User: The target is the FIVAR domain-containing protein from Staphylococcus aureus.

Target sequence: KAQVTSAGRVSAANGVEHTATELNTAMTALKRAIADKAETKASGNYVNVDANKRQAYDEKVTAAENIVSGTPTPTLTPSDVTNAETQVTNAKTQLNGNHNLEVAKQ

Starting binder: SEEEADALIEERVAELMPDYSEEDQERAERAARLVVEGFGPDNPNAETFIQQFVLLFREELEQAAAN

Folding the sequences together gives this model.
């Protein structure tokens, strides 16, 4: 029977289809993570943050935009896409410019 | 467009997997469609995404068959 003689191939096909699902989910999350770029860059937390943290956010967003566009070549590994999303989110969390402003008032 | 991406997917699967069963080809098409939905069907690199993913699918099937 075809299914018995091709069990390894069916397992491989299922695995790649799962990868496609993971990639779809990861890309959607990455696009969502960078969707608020303009709002973030207008915020006090971005404007008043230390220059190195602002630069880190800018760099991670640019890397994410390249992944979304497939530039220079497509990223087809879900973990790489998820890692890029995490790096954007972590860099965004480091934008503490409102704290800097509060300290400066003192 | 979605219609253009679907046609391209079918074309690439037929071109790259002609000796594979209809079931394998349908699975490759379904998986490629998920990838295109994630990146966006109007992505200017959609053809490259589709081709590289179909090649990945084919390679995984060939590796499983060799084992």
């Amino acid at each position: 029977k075809a299914q018995v003689t091709s069990a390894g191939r069916v397992s491989a096909a299922n695995g790649v289809e799962h990868t496609a699902t993971e990639l779809n989910t990861a890309m959607t999350a990455l696009k969502r993570a960078i969707a608020d770029k303009a709002e973030t860059k207008a915020s006090g937390n971005y404007v008043n943050v230390d220059a190195n943290k602002r630069q880190a956010y800018d760099e991670k967003v640019t890397a994410a935009e390249n992944i979304v566009s497939g530039t220079p070549t497509p990223t087809l590994t879900p973990s790489d896409v998820t890692n890029a999303e995490t790096q954007v989110t972590n860099a965004k969390t480091q934008l503490n410019g409102n704290h800097n402003l509060e300290v400066a008032k003192q | 467009s979605e219609e253009e991406a679907d046609a391209l997917i079918e074309e690439r699967v037929a071109e790259l997997m002609p000796d594979y069963s209809e079931e394998d080809q349908e699975r490759a098409e379904r998986a490629a469609r998920l990838v295109v939905e994630g990146f966006g069907p109007d992505n200017p690199n959609a053809e490259t995404f589709i081709q590289q993913f179909v090649l990945l699918f084919r390679e995984e099937l060939e590796q499983a068959a060799a084992n």

Advisor: All structures and binding effects here are computed rather than measured, and may be mistaken.

User: Give a verdict on A31→L, F39→K and L61→Y in the binder: tighter, looser or the same?

Advisor: Much looser, by prediction. Originally, helix 2's A31 meets target E17 and F39 meets target L23 and M27, while helix 3's L61 meets target R9 and A13. The variant has no reliable pose; a charge against hydrophobic side chains may contribute. The starting binder remains the template, the best design so far.

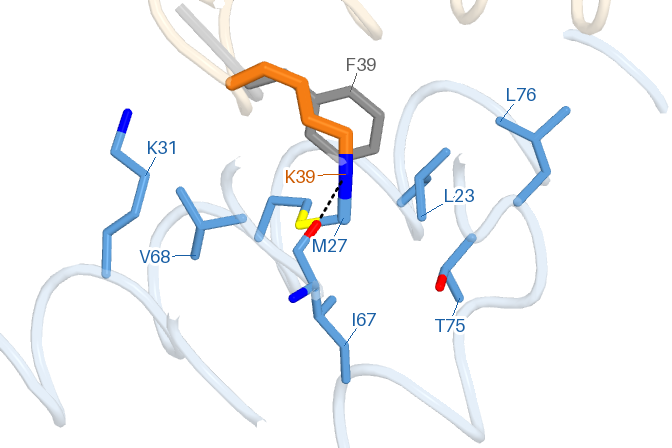
F39→K near target L23, M27 and V68, with the old side chain gray, the new one orange and target residues blue. Throughout, dashed lines are the polar contacts of just the one model drawn; the text counts only contacts that most of the models share.

User: Is complex formation favoured or disfavoured by G38→A and N45→K?

Advisor: Disfavoured in the prediction. In helix 2, A38 keeps glycine's backbone hydrogen bond to target K31 and adds contact with N24 and M27. Loop residue K45 trades a bond to target S69's backbone for bonds to G70 and P72. However, binder F39 loses target L23 and binder Q52 loses P74, possibly offsetting those additions. The template stays.

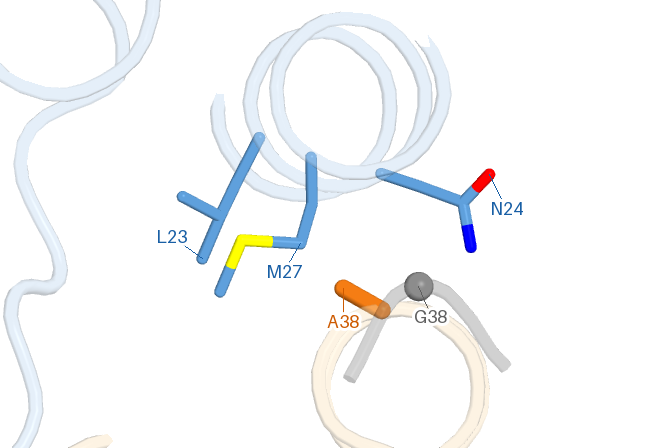
G38→A beside target L23, N24 and M27.

User: Tell me if V35→M, E37→N and G38→W compromise binding.

Advisor: Yes, predicted binding is badly compromised, with no dependable pose. In the template's helix 2, V35 rests against target A20 and L23, and E37 grazes N24 and K31. Tryptophan may be too bulky where glycine's backbone approaches the target, though no substitution is isolated.

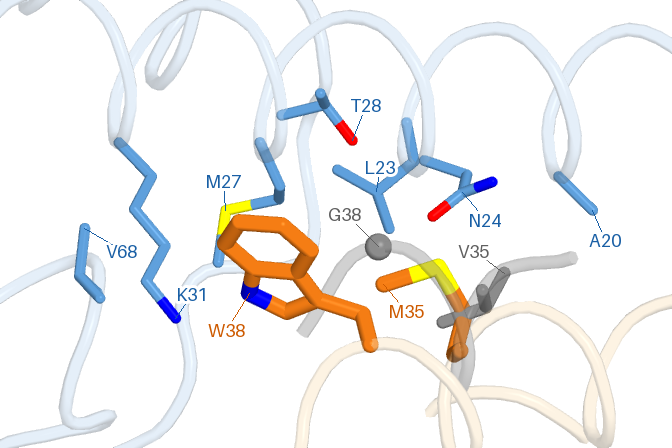
G38→W and V35→M near target A20, L23, M27 and K31.

User: What's the likely effect of E37→A and F53→Q?

Advisor: Likely a large loss, and the pair is dropped. Binder E37 is peripheral, while F53 in helix 3 covers target V16 and A20. Without a trustworthy model of the new complex, the cause stays open.

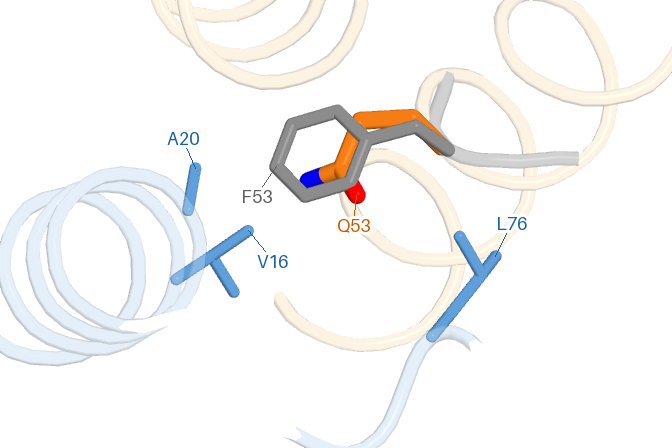
F53→Q near target V16, A20 and L76.

User: Would L34→I and E60→A be a gain or a loss?

Advisor: A predicted gain, making this the template. In helix 2, I34 keeps target A20 and the backbone bond to N24, trading contact with T21 for N24. In helix 3, A60 only brushes target V16, where glutamate rested, and binder L56 now reaches it. Leucine plausibly suits that hydrophobic spot better, but either substitution could be responsible.

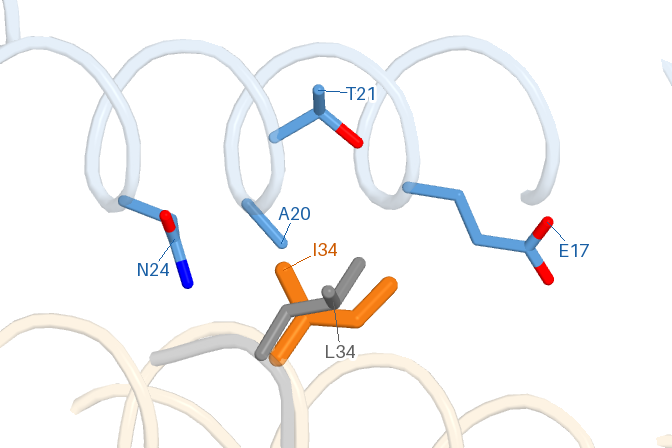
L34→I among target E17, A20, T21 and N24.

User: Do I34→Q, G38→A and Q52→L leave binding unchanged?

Advisor: No, predicted binding drops sharply and no convincing pose emerges. The template's I34 lies against target A20, and Q52, in helix 3, against P74. Polar glutamine may cover A20 poorly, although the effects can't be separated. Nothing is kept.

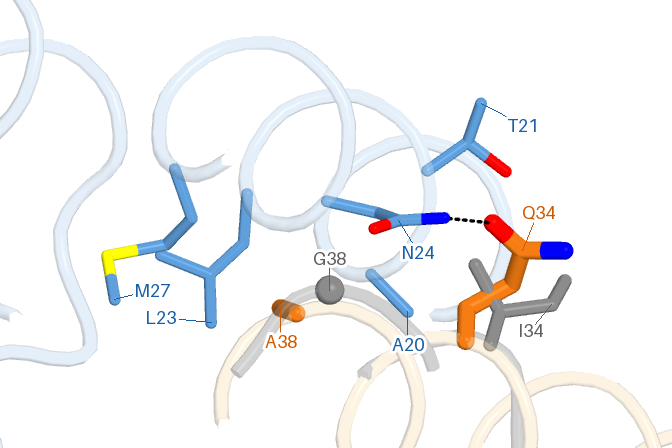
G38→A and I34→Q near target A20, N24 and M27.

User: Tighter, looser or the same with R30→K and G38→R?

Advisor: Far looser in the model, which cannot place the binder reliably. The template's R30, in helix 2, forms a salt bridge with target E17. Lysine keeps that charge, but arginine at 38 brings bulk and positive charge near target K31, a possible conflict. Both are discarded.

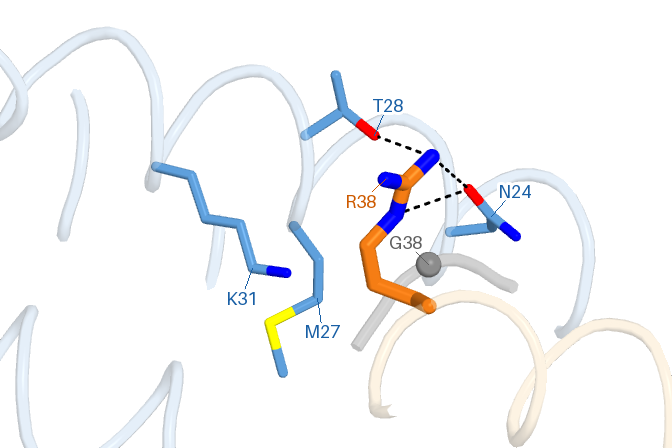
G38→R near target N24, M27 and K31.

User: Do G38→A, T48→E and F53→Q favour or disfavour the complex?

Advisor: They strongly favour it, as predicted, and all enter the template. A38 adds a methyl against target N24 and M27 while keeping the K31 bond. In helix 3, E48 touches target P74 as threonine did, and Q53 largely withdraws from V16 and A20. Binder F39 gains target P74, and binder I34 gains E17. G38→A and F53→Q both appeared in losing combinations, so their surroundings seem to matter.

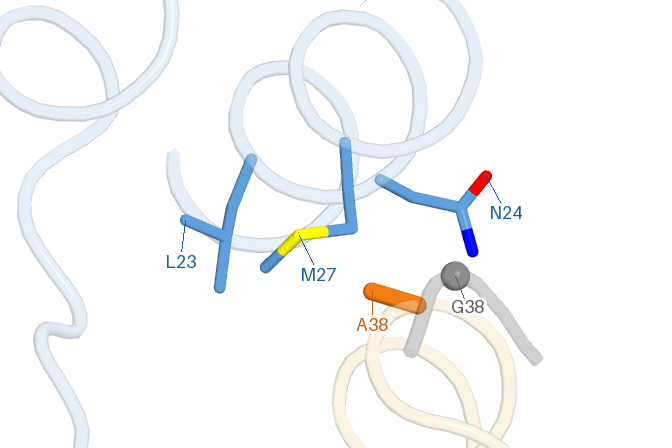
G38→A against target L23, N24 and M27.

User: Do R30→F and A64→G compromise binding?

Advisor: Yes, severely, according to the prediction. F30 still touches target E17 but cannot form the salt bridge. Position 64, in helix 3, only skims target G8, R9 and A12 either way, though glycine may destabilize the helix. Binder L56 also loses target V16. The template stands.

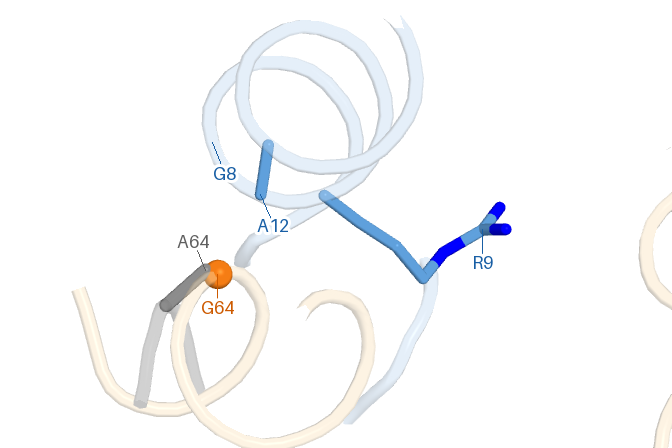
A64→G near target G8, R9 and A12.

User: What effect is expected from R30→Q and F57→M?

Advisor: Likely no real change, so neither is adopted. Q30 replaces the salt bridge to target E17 with a hydrogen bond, and M57, in helix 3, covers target A13 and V16 as phenylalanine did. Apparently a polar partner for E17 and a flexible hydrophobic side chain can suffice.

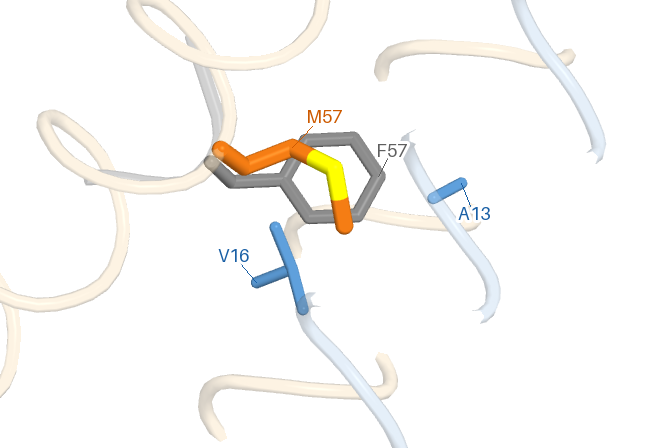
F57→M beside target A13 and V16.

User: Are A38→Y, N43→S and F57→Y a gain or a loss?

Advisor: A large predicted loss, leaving no credible pose. Tyrosine may overfill alanine's space by target N24 and M27. Serine may be too short for loop residue N43's bonds to the target backbone at V68 and S69, and Y57 brings a hydroxyl to hydrophobic A13 and V16. None carries forward.

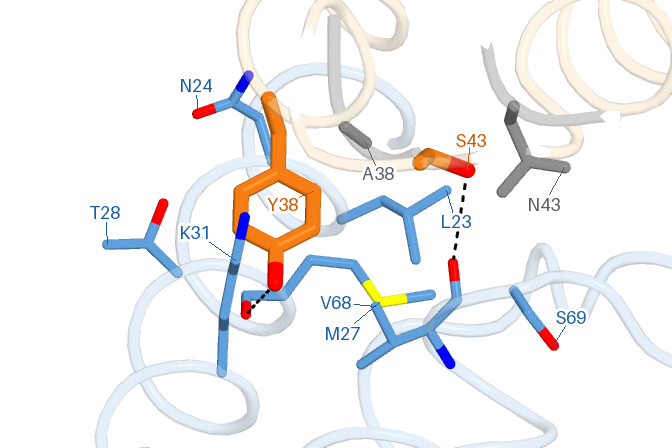
A38→Y and N43→S near target N24, M27, V68 and S69.

User: Is binding unchanged by R30→K and F39→H?

Advisor: No, computed binding falls steeply. K30 preserves the salt bridge to target E17. H39 keeps target M27 and bonds to V68's backbone, but loses P74, while binder I34 loses E17. The smaller, more polar ring may span this patch poorly, though lysine could share the blame. The template holds.

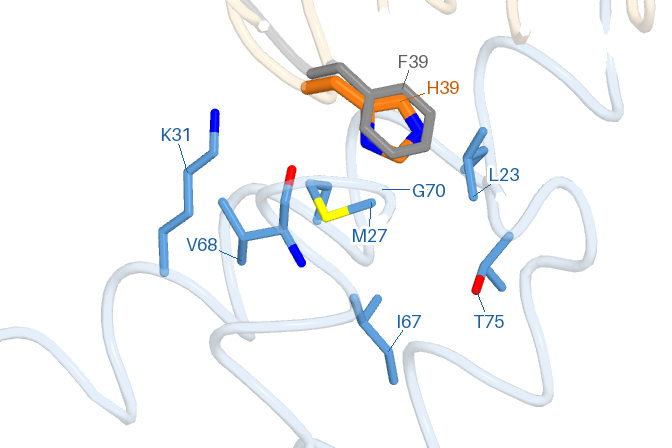
F39→H near target M27, V68 and G70.

User: What's the verdict on F49→E and L56→I?

Advisor: About the same predicted binding, so the template stays. In helix 3, E49 touches target P74 as phenylalanine did, and I56 shifts from V16 to L76. Binder N45 loses its bond to target S69, while binder F39 gains G70 and L76. An aromatic ring at 49 seems dispensable.

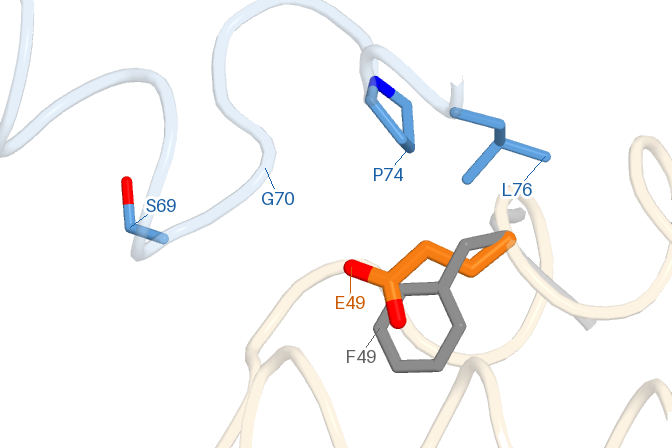
F49→E near target P74 and L76.

User: Is complex formation favoured by R27→G and A38→R?

Advisor: It is heavily disfavoured in the model, and the pose shifts. The template's R27, in helix 2, touches target A13, hydrogen-bonds to N14 and pairs with E17; glycine makes no lasting contact. R38 keeps target N24 but loses M27 and the K31 bond. Either loss could unseat the helix, and neither substitution stays.

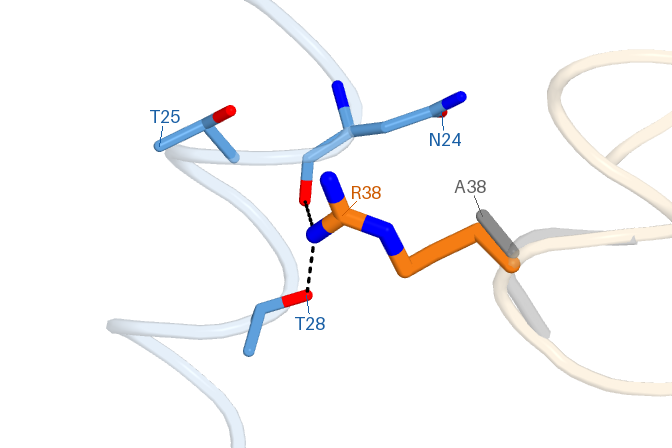
A38→R near target N24, T25 and T28, with the old binder laid onto the new pose.

User: Tell me whether R27→E, Q52→V and L56→F compromise binding.

Advisor: Yes, predicted binding suffers greatly. E27 keeps target A13 but loses the N14 bond and puts a negative charge beside E17. V52 gains firmer contact with target L76, and F56 retains V16, so charge reversal is the likeliest cause. The template is retained.

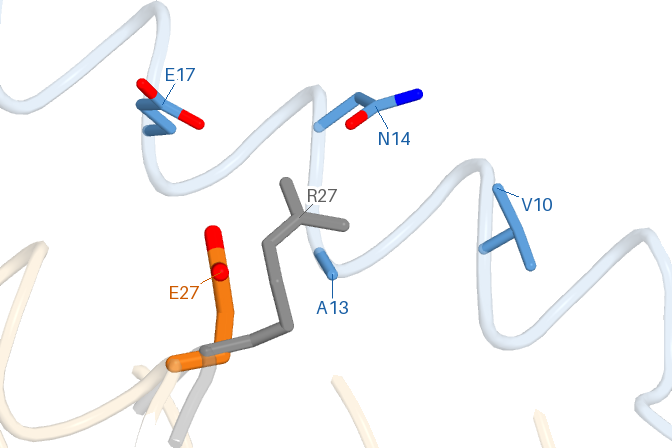
R27→E near target A13, N14 and E17.

User: What's the likely effect of F39→Y and N45→K?

Advisor: Likely a gain, and both join the template. Y39 keeps target M27 and P74, adds V68 and hydrogen-bonds to T75's backbone, presumably through its hydroxyl. K45 swaps the backbone bond at target S69 for P72, keeps the one to G70, and lies along G70 and P74. Together they appear to grip the target's loop more fully.

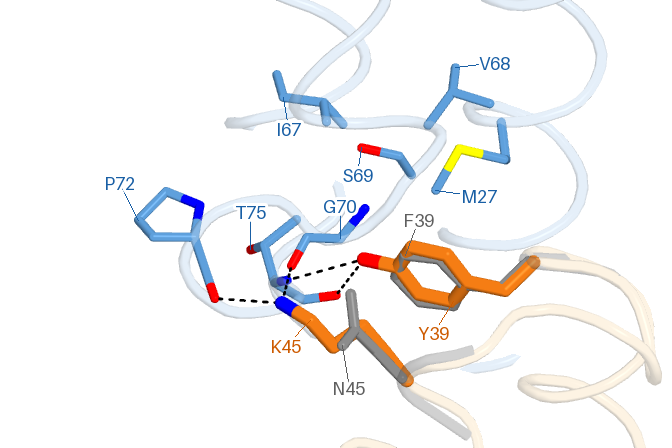
F39→Y and N45→K near target M27, G70, P72 and T75.

User: Would R27→H, A38→Y and G40→W be a gain or a loss?

Advisor: A heavy loss, as modelled. H27 retains target A13 but loses N14 and E17. Y38 reaches target T28 and K31 while leaving L23 and N24, and binder Y39 loses V68 and P74, suggesting crowding. In the loop, glycine 40 grazed target K31, whereas tryptophan finds no stable partner. All are dropped.

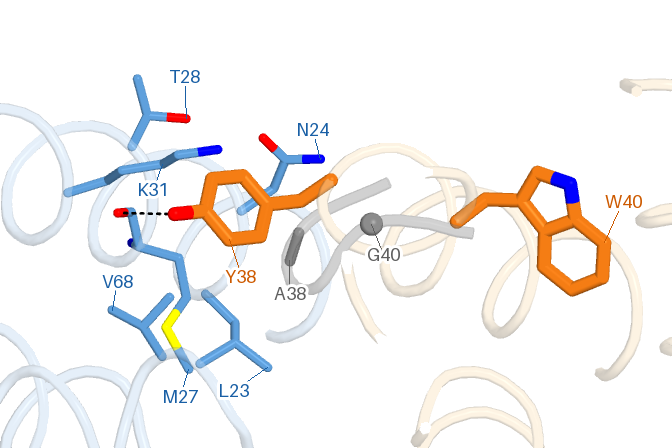
A38→Y and G40→W near target M27, T28 and K31.

User: Do R27→K, R30→P and A38→G leave binding unchanged?

Advisor: No, predicted binding goes far down. K27 touches target R9 instead of A13, N14 and E17. P30 loses its salt bridge to target E17 and may distort helix 2. G38 keeps the K31 bond but gives up target L23, N24 and M27. The template stays.

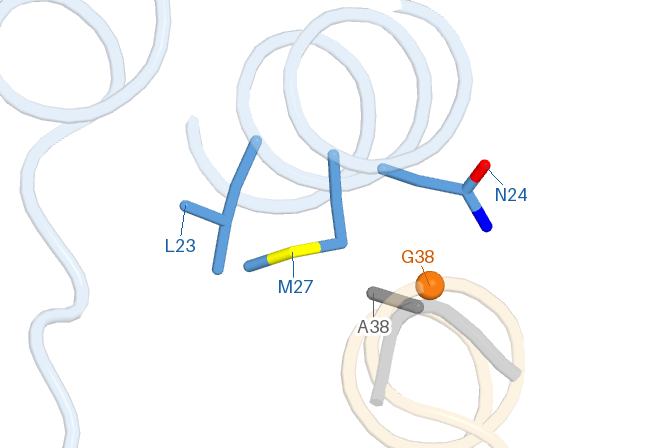
A38→G beside target L23, N24 and M27.

User: Which design is best overall, and what does this target want?

Advisor: The best carries L34→I, G38→A, F39→Y, N45→K, T48→E, F53→Q and E60→A. Its modelled interface is confident, and its predicted binding far exceeds the start's.

Final binder: SEEEADALIEERVAELMPDYSEEDQERAERAARIVVEAYGPDNPKAEEFIQQQVLLFREALEQAAAN

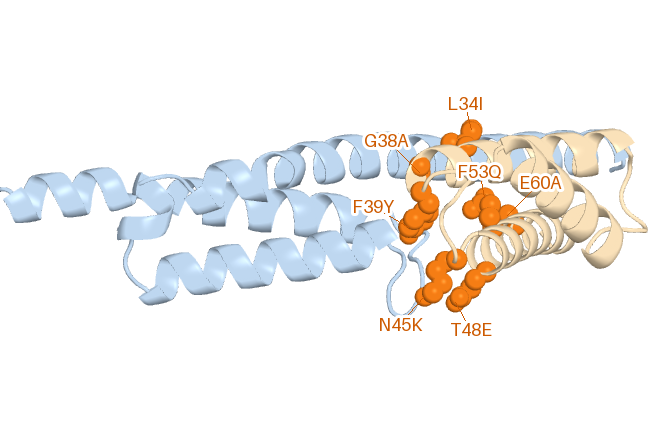
The final complex, target pale blue and binder pale orange, with side chains that differ from the start as orange spheres.

Substitutions always came in groups, so individual preferences are inferences. The predictions favour arginine at binder 27 for target N14 and E17, and arginine or glutamine at 30 for E17. Binder D24 keeps its salt bridge to target R9, though it was never varied.

They favour hydrophobic side chains at binder 34 and 35 over target A20 and L23, and at 56 and 57 over V16. Small alanine suits 38, close against target N24 and M27. For the target's loop and adjoining helix end, they favour Y39, N43 and K45, which hydrogen-bond to its backbone. Binder 48, 49 and 53 tolerate polar residues in some combinations.

Avoid bulk at 38, replacing R27, especially with an acid, lysine or histidine at 39, and phenylalanine or proline at 30. Every design with one of these has much weaker predicted binding.